# Editing a nanobody against a bacterial YdhG-like domain-containing protein

The target was a bacterial YdhG-like domain-containing protein: MKNAPVSTIDQYIRQAPREVQAKLKEMRAIIKSALPPETTEKISYQMPTFFLRGNLVHFAAFKNHIGFYPTPTGVSAFEKELEKYETSKGAIQFPFGKPLPAALIKRIVKYRASENLNKK

The starting nanobody, numbered sequentially along its chain like the target: QVQLVESGGGLVQAGGSLRLSCAASGSTSNILFMGWYRQAPGKQRDFLAVITFDGSTNYADSVKGRFTISRDNAKNTAYLQMNSLKVEDTAVYYCAALLDQDTDDDYWGQGTQVTVSS

Predicted structure:
Amino acid sequence: MKNAPVSTIDQYIRQAPREVQAKLKEMRAIIKSALPPETTEKISYQMPTFFLRGNLVHFAAFKNHIGFYPTPTGVSAFEKELEKYETSKGAIQFPFGKPLPAALIKRIVKYRASENLNKK
Amino acid sequence: QVQLVESGGGLVQAGGSLRLSCAASGSTSNILFMGWYRQAPGKQRDFLAVITFDGSTNYADSVKGRFTISRDNAKNTAYLQMNSLKVEDTAVYYCAALLDQDTDDDYWGQGTQVTVSS
């Protein structure tokens, strides 16, 4: 039986493999805790997306990691803190086998929020 | 800005294969995601596949195992290899791209028709 297309982050998490749902909920909560209440959630490219005066960050579960996409500026501004993670332009991989670095994720998300809020 | 041009569509018999290409041009250095969608007559546009800049991929359940997305970052081109095609795969196939800067929305190609005959 084919799963229905997801339109909310709740639906995305419910359809994810059971063993990763807790970490996806944790990731969502970490991001949300760093953002003002006017921030909205949506699905883009079938990935959880936070929106604040534009796309802010995306994340998704892959086979062995959560992919986190705070844009290239969100990656480059934290290059030193990200040395132990696999990164590329605009992308950070958080392996399922390691705890999420909540404080670092919050700092990255706040940095991105500041960028979006400072745009006119 | 970015323009997306799809190619590779056409008529194919059920069980056959097609390879779609999506070439991006313009200010392409900031493409974060590339993806494929399709729209059959009278239906919503459906997500098929996405590939991120770092090569991670995700697929709709309806095409998993039959379709493969890939990208060549140097050419700013995404590909959709479609195998074991079925009549129900008949649709207009759209490429989409999300840039990492200052955009609220995706860029879309004009679409390419894929028709699968029995």

All structures and outcomes here are computed predictions, and none was checked in the laboratory.

## Candidate 1

The first candidate combined D54L in CDR2 with A97Q in CDR3, and the predicted effect was strongly negative. Binder D54 had rested against target A91 and hydrogen-bonded to Q93, while the backbone of binder A97 bonded to target Y45. Leucine cannot make that side-chain bond, and glutamine needs more room than alanine. No reliable pose emerged to separate these explanations, and the starting design remained the incumbent.

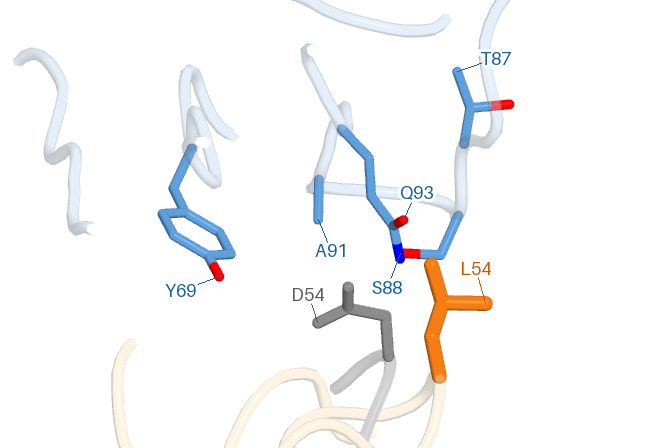
D54L is shown near target Y69, A91 and Q93, with the old side chain gray, the new one orange and target residues blue. Dashes in these pictures mark polar contacts in a single prediction; some don't hold up in repeat predictions, and the text doesn't count them.

## Candidate 2

F33Y + L98M, in CDR1 and CDR3, also had a large negative predicted effect. Binder F33 had nestled among target Y45, M47, H58 and Y69, and binder L98 had met Y45 through both packing and a backbone hydrogen bond. The variant could not be placed with confidence. An added hydroxyl or a more flexible side chain may have disturbed this largely aromatic cluster.

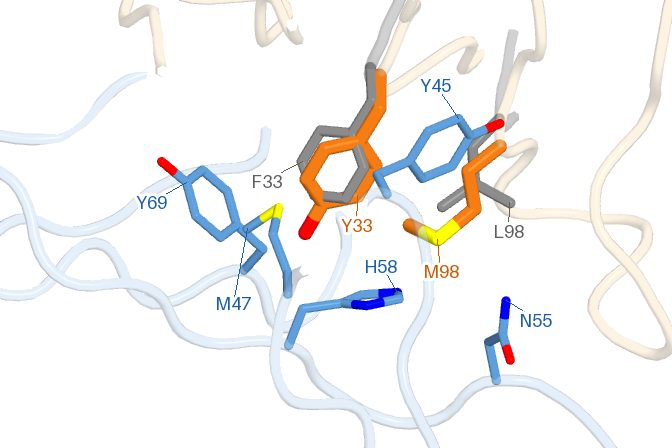
F33Y + L98M is shown with target Y45, M47, H58 and Y69.

## Candidate 3

For S56W in CDR2, the predicted effect was negative. The serine had touched target F62, and tryptophan extended this to Y69, A91 and Q93. However, binder D54 lost its hydrogen bond to target Q93, and binder S62 left target K2. The large ring may have gained its contacts by crowding its neighbors.

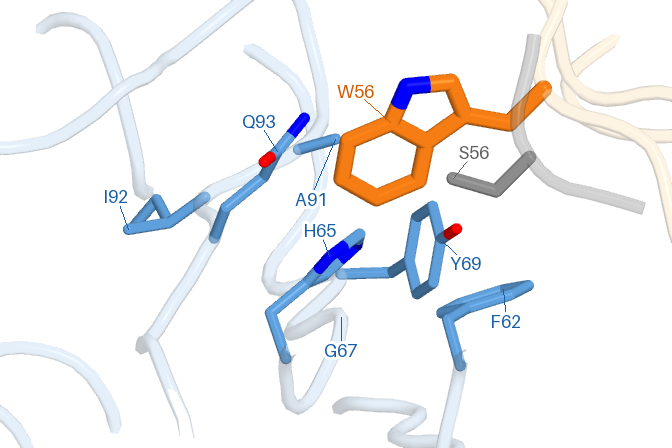
S56W is shown with target F62, Y69, A91 and Q93.

## Candidate 4

Pairing two CDR2 edits, S56W + T57W, gave a negative predicted effect too. Binder W56 now lay against target F62 and H65, while W57 found no stable partner where threonine had grazed F62. The same D54 and S62 contacts disappeared, as did the packing of binder Y37 on target Y45. Extra aromatic bulk seemed a poor fit here.

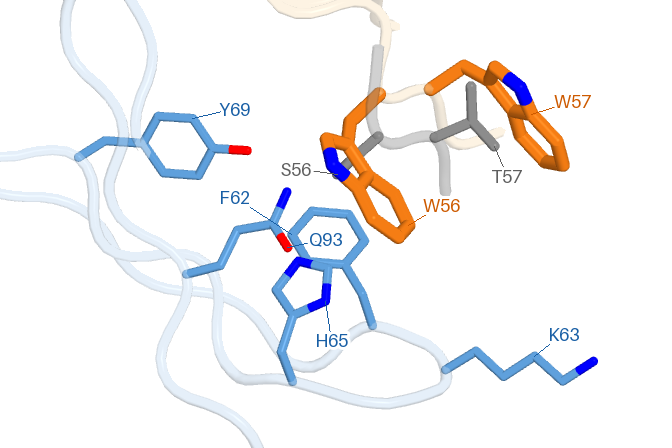
S56W + T57W is shown with target F62, H65, Y69 and Q93.

## Candidate 5

T103N in CDR3 was predicted to be neutral, so the incumbent stayed. Threonine had only brushed target N55, and asparagine made no lasting contact. Exchanging small polar residues at the rim of the interface apparently mattered little.

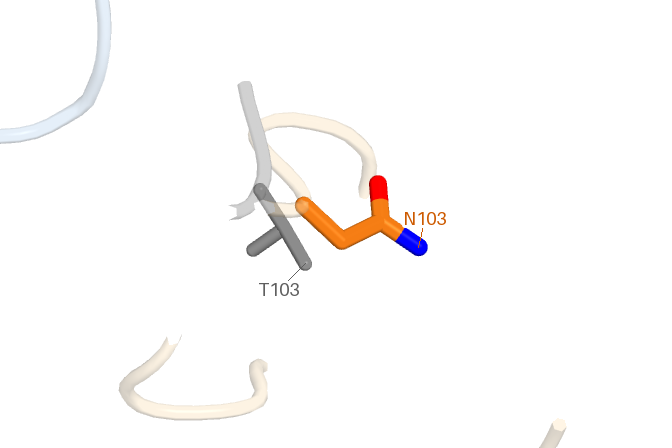
T103N is shown with no target residue near enough to draw.

## Candidate 6

With F33W + N58D, in CDR1 and CDR2, the predicted effect was negative. Binder W33 kept target Y45, M47 and Y69 but lost H58. Binder D58 packed against target F62 and hydrogen-bonded to H65, where asparagine had made only glancing contacts.

The pose moved, and although other contacts formed, binder F47 left target Y45 and Q46, and binder S29 lost its backbone bond to target K89. The larger ring may have forced this shift, but the pair did not isolate it.

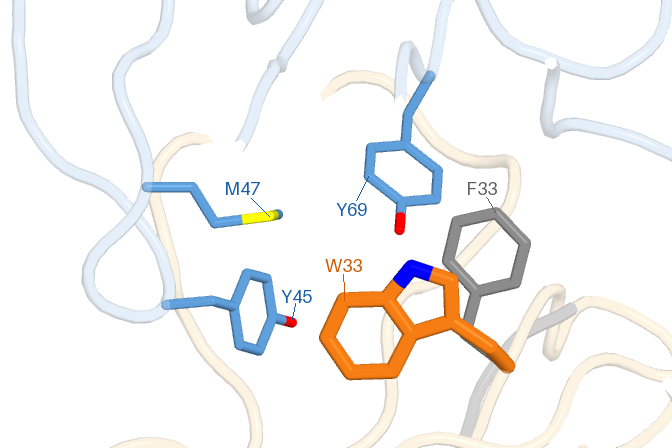
F33W is shown with target Y45, M47 and Y69, the old binder overlaid on the new pose.

## Candidate 7

F33T shrank the CDR1 side chain, with a negative predicted effect. Of phenylalanine's target partners, threonine retained only M47. Binder F47 and V50 also came away from target Y45, and new contacts elsewhere did not compensate. Threonine was probably too small to hold the cluster together.

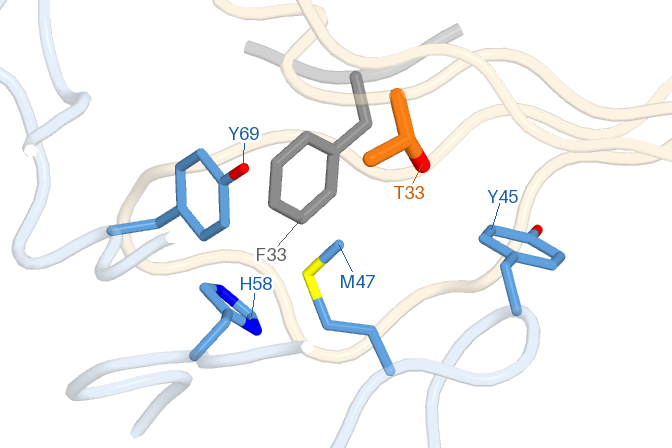
F33T is shown with target Y45, M47, H58 and Y69.

## Candidate 8

On its own, F33W had a strongly negative predicted effect. No dependable pose replaced the fit of phenylalanine against target Y45, M47, H58 and Y69. Together with the threonine result, this suggested a site selective for size and shape, where being aromatic was not enough.

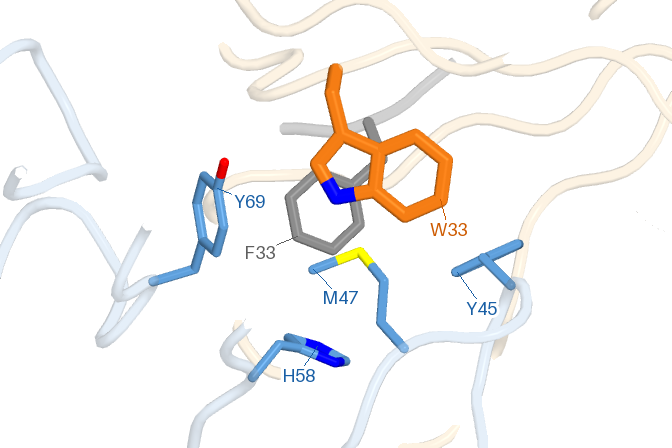
F33W is shown with target Y45, M47, H58 and Y69.

## Candidate 9

The predicted effect of T57I in CDR2 was neutral, and it was not kept. Both side chains merely skimmed target F62, so the added hydrophobicity probably had little surface to work on.

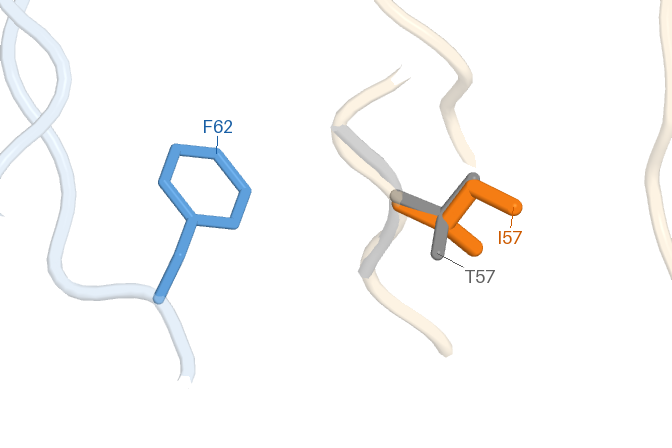
T57I is shown beside target F62.

## Candidate 10

S56N in CDR2 had a positive predicted effect and became the incumbent. Asparagine preserved serine's contact with target F62 and added a hydrogen bond to H65. A compact amide seemed to reach this polar partner without tryptophan's bulk. Binder D54 again lost its bond to target Q93, so that loss alone was unlikely to explain the S56W results.

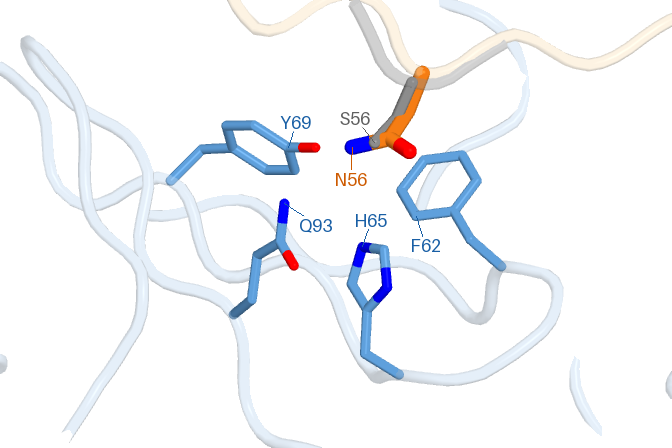
S56N is shown with target F62, H65, Y69 and Q93.

## Candidate 11

For F33W + D106F, in CDR1 and CDR3, the predicted effect was large and negative. Binder W33 touched the same target residues as phenylalanine, and F106 lay against target Y45 as aspartate had. Yet the pose shifted, taking binder Y37 and V50 off Y45. Keeping the edited residues' partners did not preserve the surrounding fit.

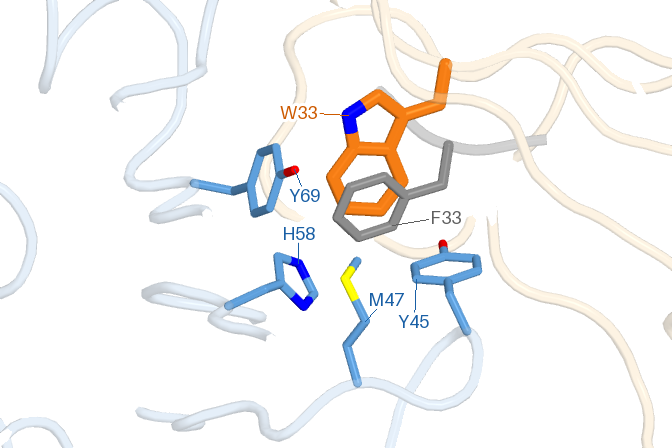
F33W is shown with target Y45, M47, H58 and Y69.

## Candidate 12

F33E + D104S, in CDR1 and CDR3, produced a strongly negative predicted effect. Binder F33 had filled its usual site and D104 had leaned on target F51, but the variant had no trustworthy pose. Burying a charge among aromatic rings and methionine would be costly, although D104S may also have contributed.

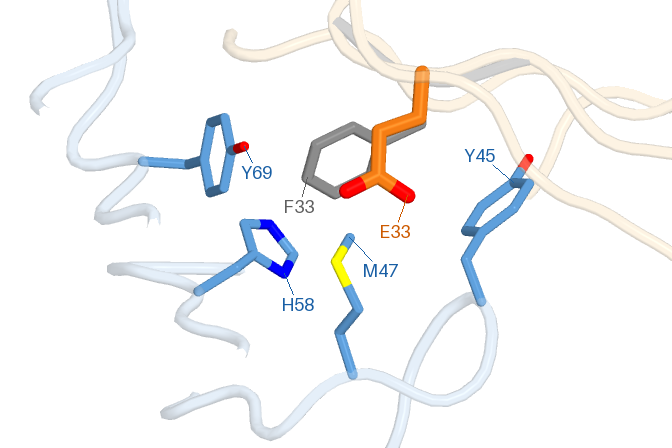
F33E is shown with target Y45, M47, H58 and Y69, the variant overlaid on the earlier design's pose.

## Candidate 13

Lengthening a CDR3 acid with D106E was negative in its predicted effect. Glutamate still lay against target Y45 and gained a hydrogen bond to S44, but binder Y37 lost contact with Y45. The extra methylene may have unsettled the packing around that tyrosine.

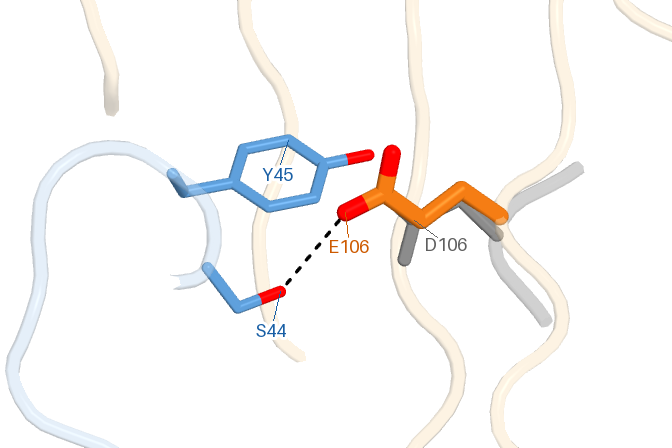
D106E is shown with target S44 and Y45.

## Candidate 14

L32Q in CDR1 gave a positive predicted effect and joined S56N in the incumbent. Leucine had packed against target Y69, whereas glutamine only grazed Y69 and G90. Binder D54 also lost a hydrogen bond to target Y69 and its contact with A91. These contacts did not explain the gain, though a polar residue may suit a partly exposed position.

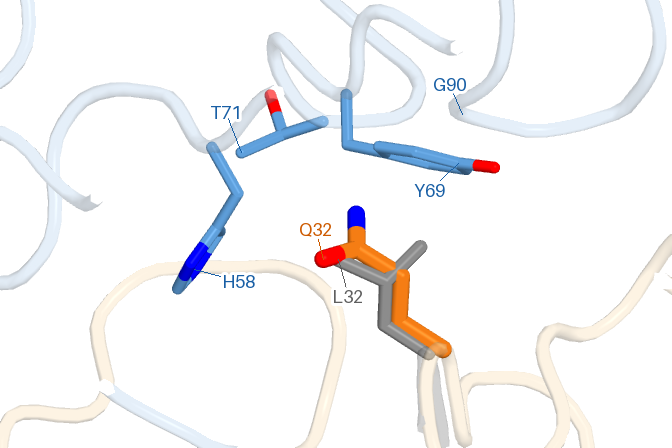
L32Q is shown with target H58, Y69, T71 and G90.

## Candidate 15

For N30A + F53Q, in CDR1 and CDR2, the predicted effect was positive, and both edits were carried forward. Alanine gave up the hydrogen bond from binder N30 to target K89. Binder F53 had no steady partner in the incumbent, and glutamine just brushed K89. Replacing an unengaged hydrophobic ring may have helped, but the contacts offered no clear explanation, and neither edit was tried alone.

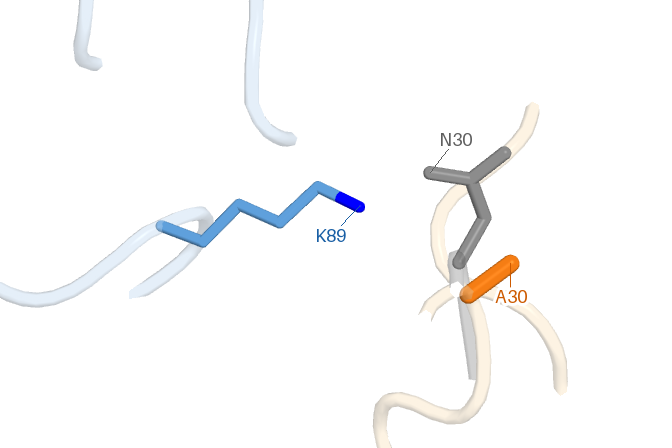
N30A is shown beside target K89.

## Candidate 16

A30L + D106E, in CDR1 and CDR3, had a negative predicted effect. Leucine packed more fully against target K89 than alanine had, but neighboring binder S29 lost its backbone bond to that lysine. Glutamate lacked the hydrogen bond that binder D106 now made to target Y45, and binder Y37 again left Y45. This echoed D106E alone and left leucine's share uncertain.

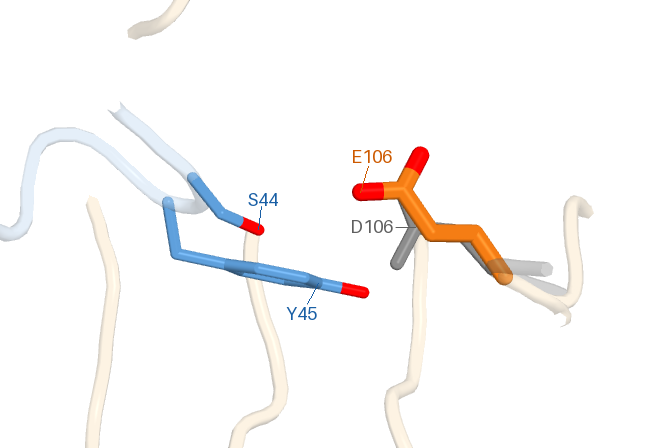
D106E is shown with target S44 and Y45.

## Candidate 17

The predicted effect came out negative for Y59R + D104E, in CDR2 and CDR3. The backbone of binder Y59 had hydrogen-bonded to target Q46, while arginine held no consistent contact. Binder E104 packed against target F51, which aspartate had only skimmed. That gain may not have repaid the lost bond, which a side-chain edit could disturb by repositioning the backbone.

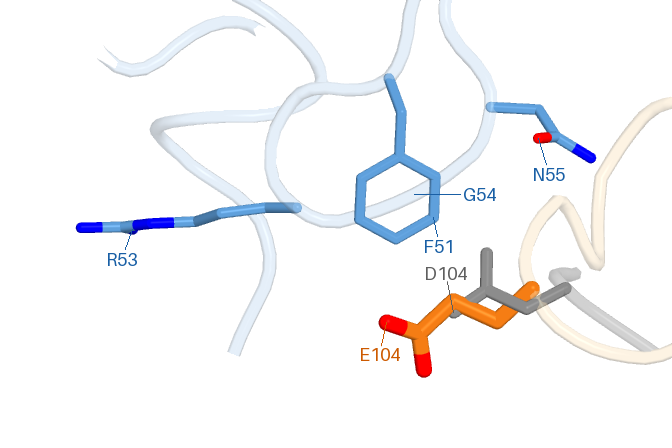
D104E is shown with target F51, R53, G54 and N55.

## Candidate 18

Tried alone, D54L in CDR2 had a large negative predicted effect. Aspartate by now only brushed target Y69, S88, A91 and Q93, whereas leucine pressed against S88 and Q93. Binder S29 and Y59 lost their backbone bonds, and the salt bridge from binder D100 to target K89 broke. A hydrophobic group against this polar patch may have unseated the wider interface.

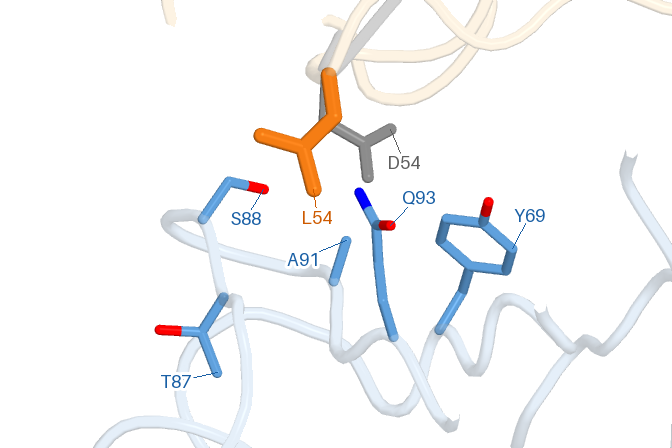
D54L is shown with target Y69, S88, A91 and Q93.

## Candidate 19

D54R reversed the charge at that position, and the predicted effect was strongly negative. Aspartate's light contacts gave way to a complex with no reliable pose. As both a neutral and a positively charged replacement fared badly, a short acidic side chain may have mattered for its charge or for the loop's shape.

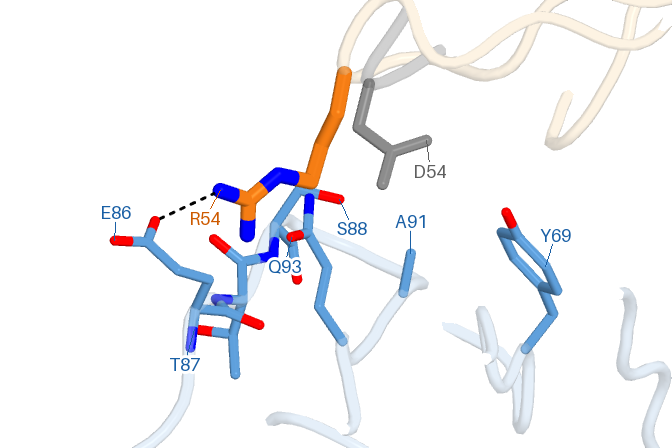
D54R is shown with target Y69, E86, S88, A91 and Q93.

## What the predictions favored

The best design was candidate 15, which carried N30A + L32Q + F53Q + S56N: QVQLVESGGGLVQAGGSLRLSCAASGSTSAIQFMGWYRQAPGKQRDFLAVITQDGNTNYADSVKGRFTISRDNAKNTAYLQMNSLKVEDTAVYYCAALLDQDTDDDYWGQGTQVTVSS

Relative to the start, the predicted effect was large and positive, and the interface was modelled with confidence.

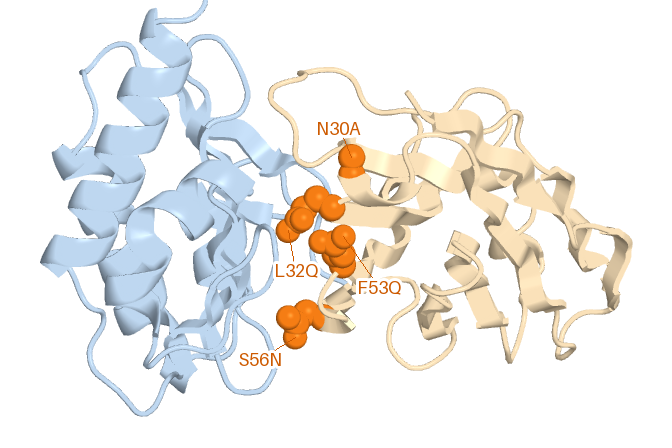
The final complex is shown with the target pale blue, the binder pale orange and side chains that differ from the start as orange spheres.

The predictions favored a close fit around target Y45. Binder F33, Y37, F47, V50, A96 and L98 supplied aromatic and aliphatic packing, while D106 and the backbones of A97 and L98 supplied hydrogen bonds. Phenylalanine at binder position 33, which also met target M47, H58 and Y69, outperformed every variant that replaced it.

Around this core, polar side chains were preferred. In the final model, binder N56 bonded to target H65, and binder Q32 packed against target Y69 and bonded to the backbone of G90. Binder D100 and D102 formed salt bridges with target K89 and K119, respectively, and the backbones of binder S29 and Y59 bonded to target K89 and Q46.

For this target, the predictions favored keeping F33 and the short acids D54 and D106, with a compact amide at binder position 56. They argued against tryptophan at 33 or 56, leucine or arginine at 54, and new contacts gained at the expense of the packing around target Y45.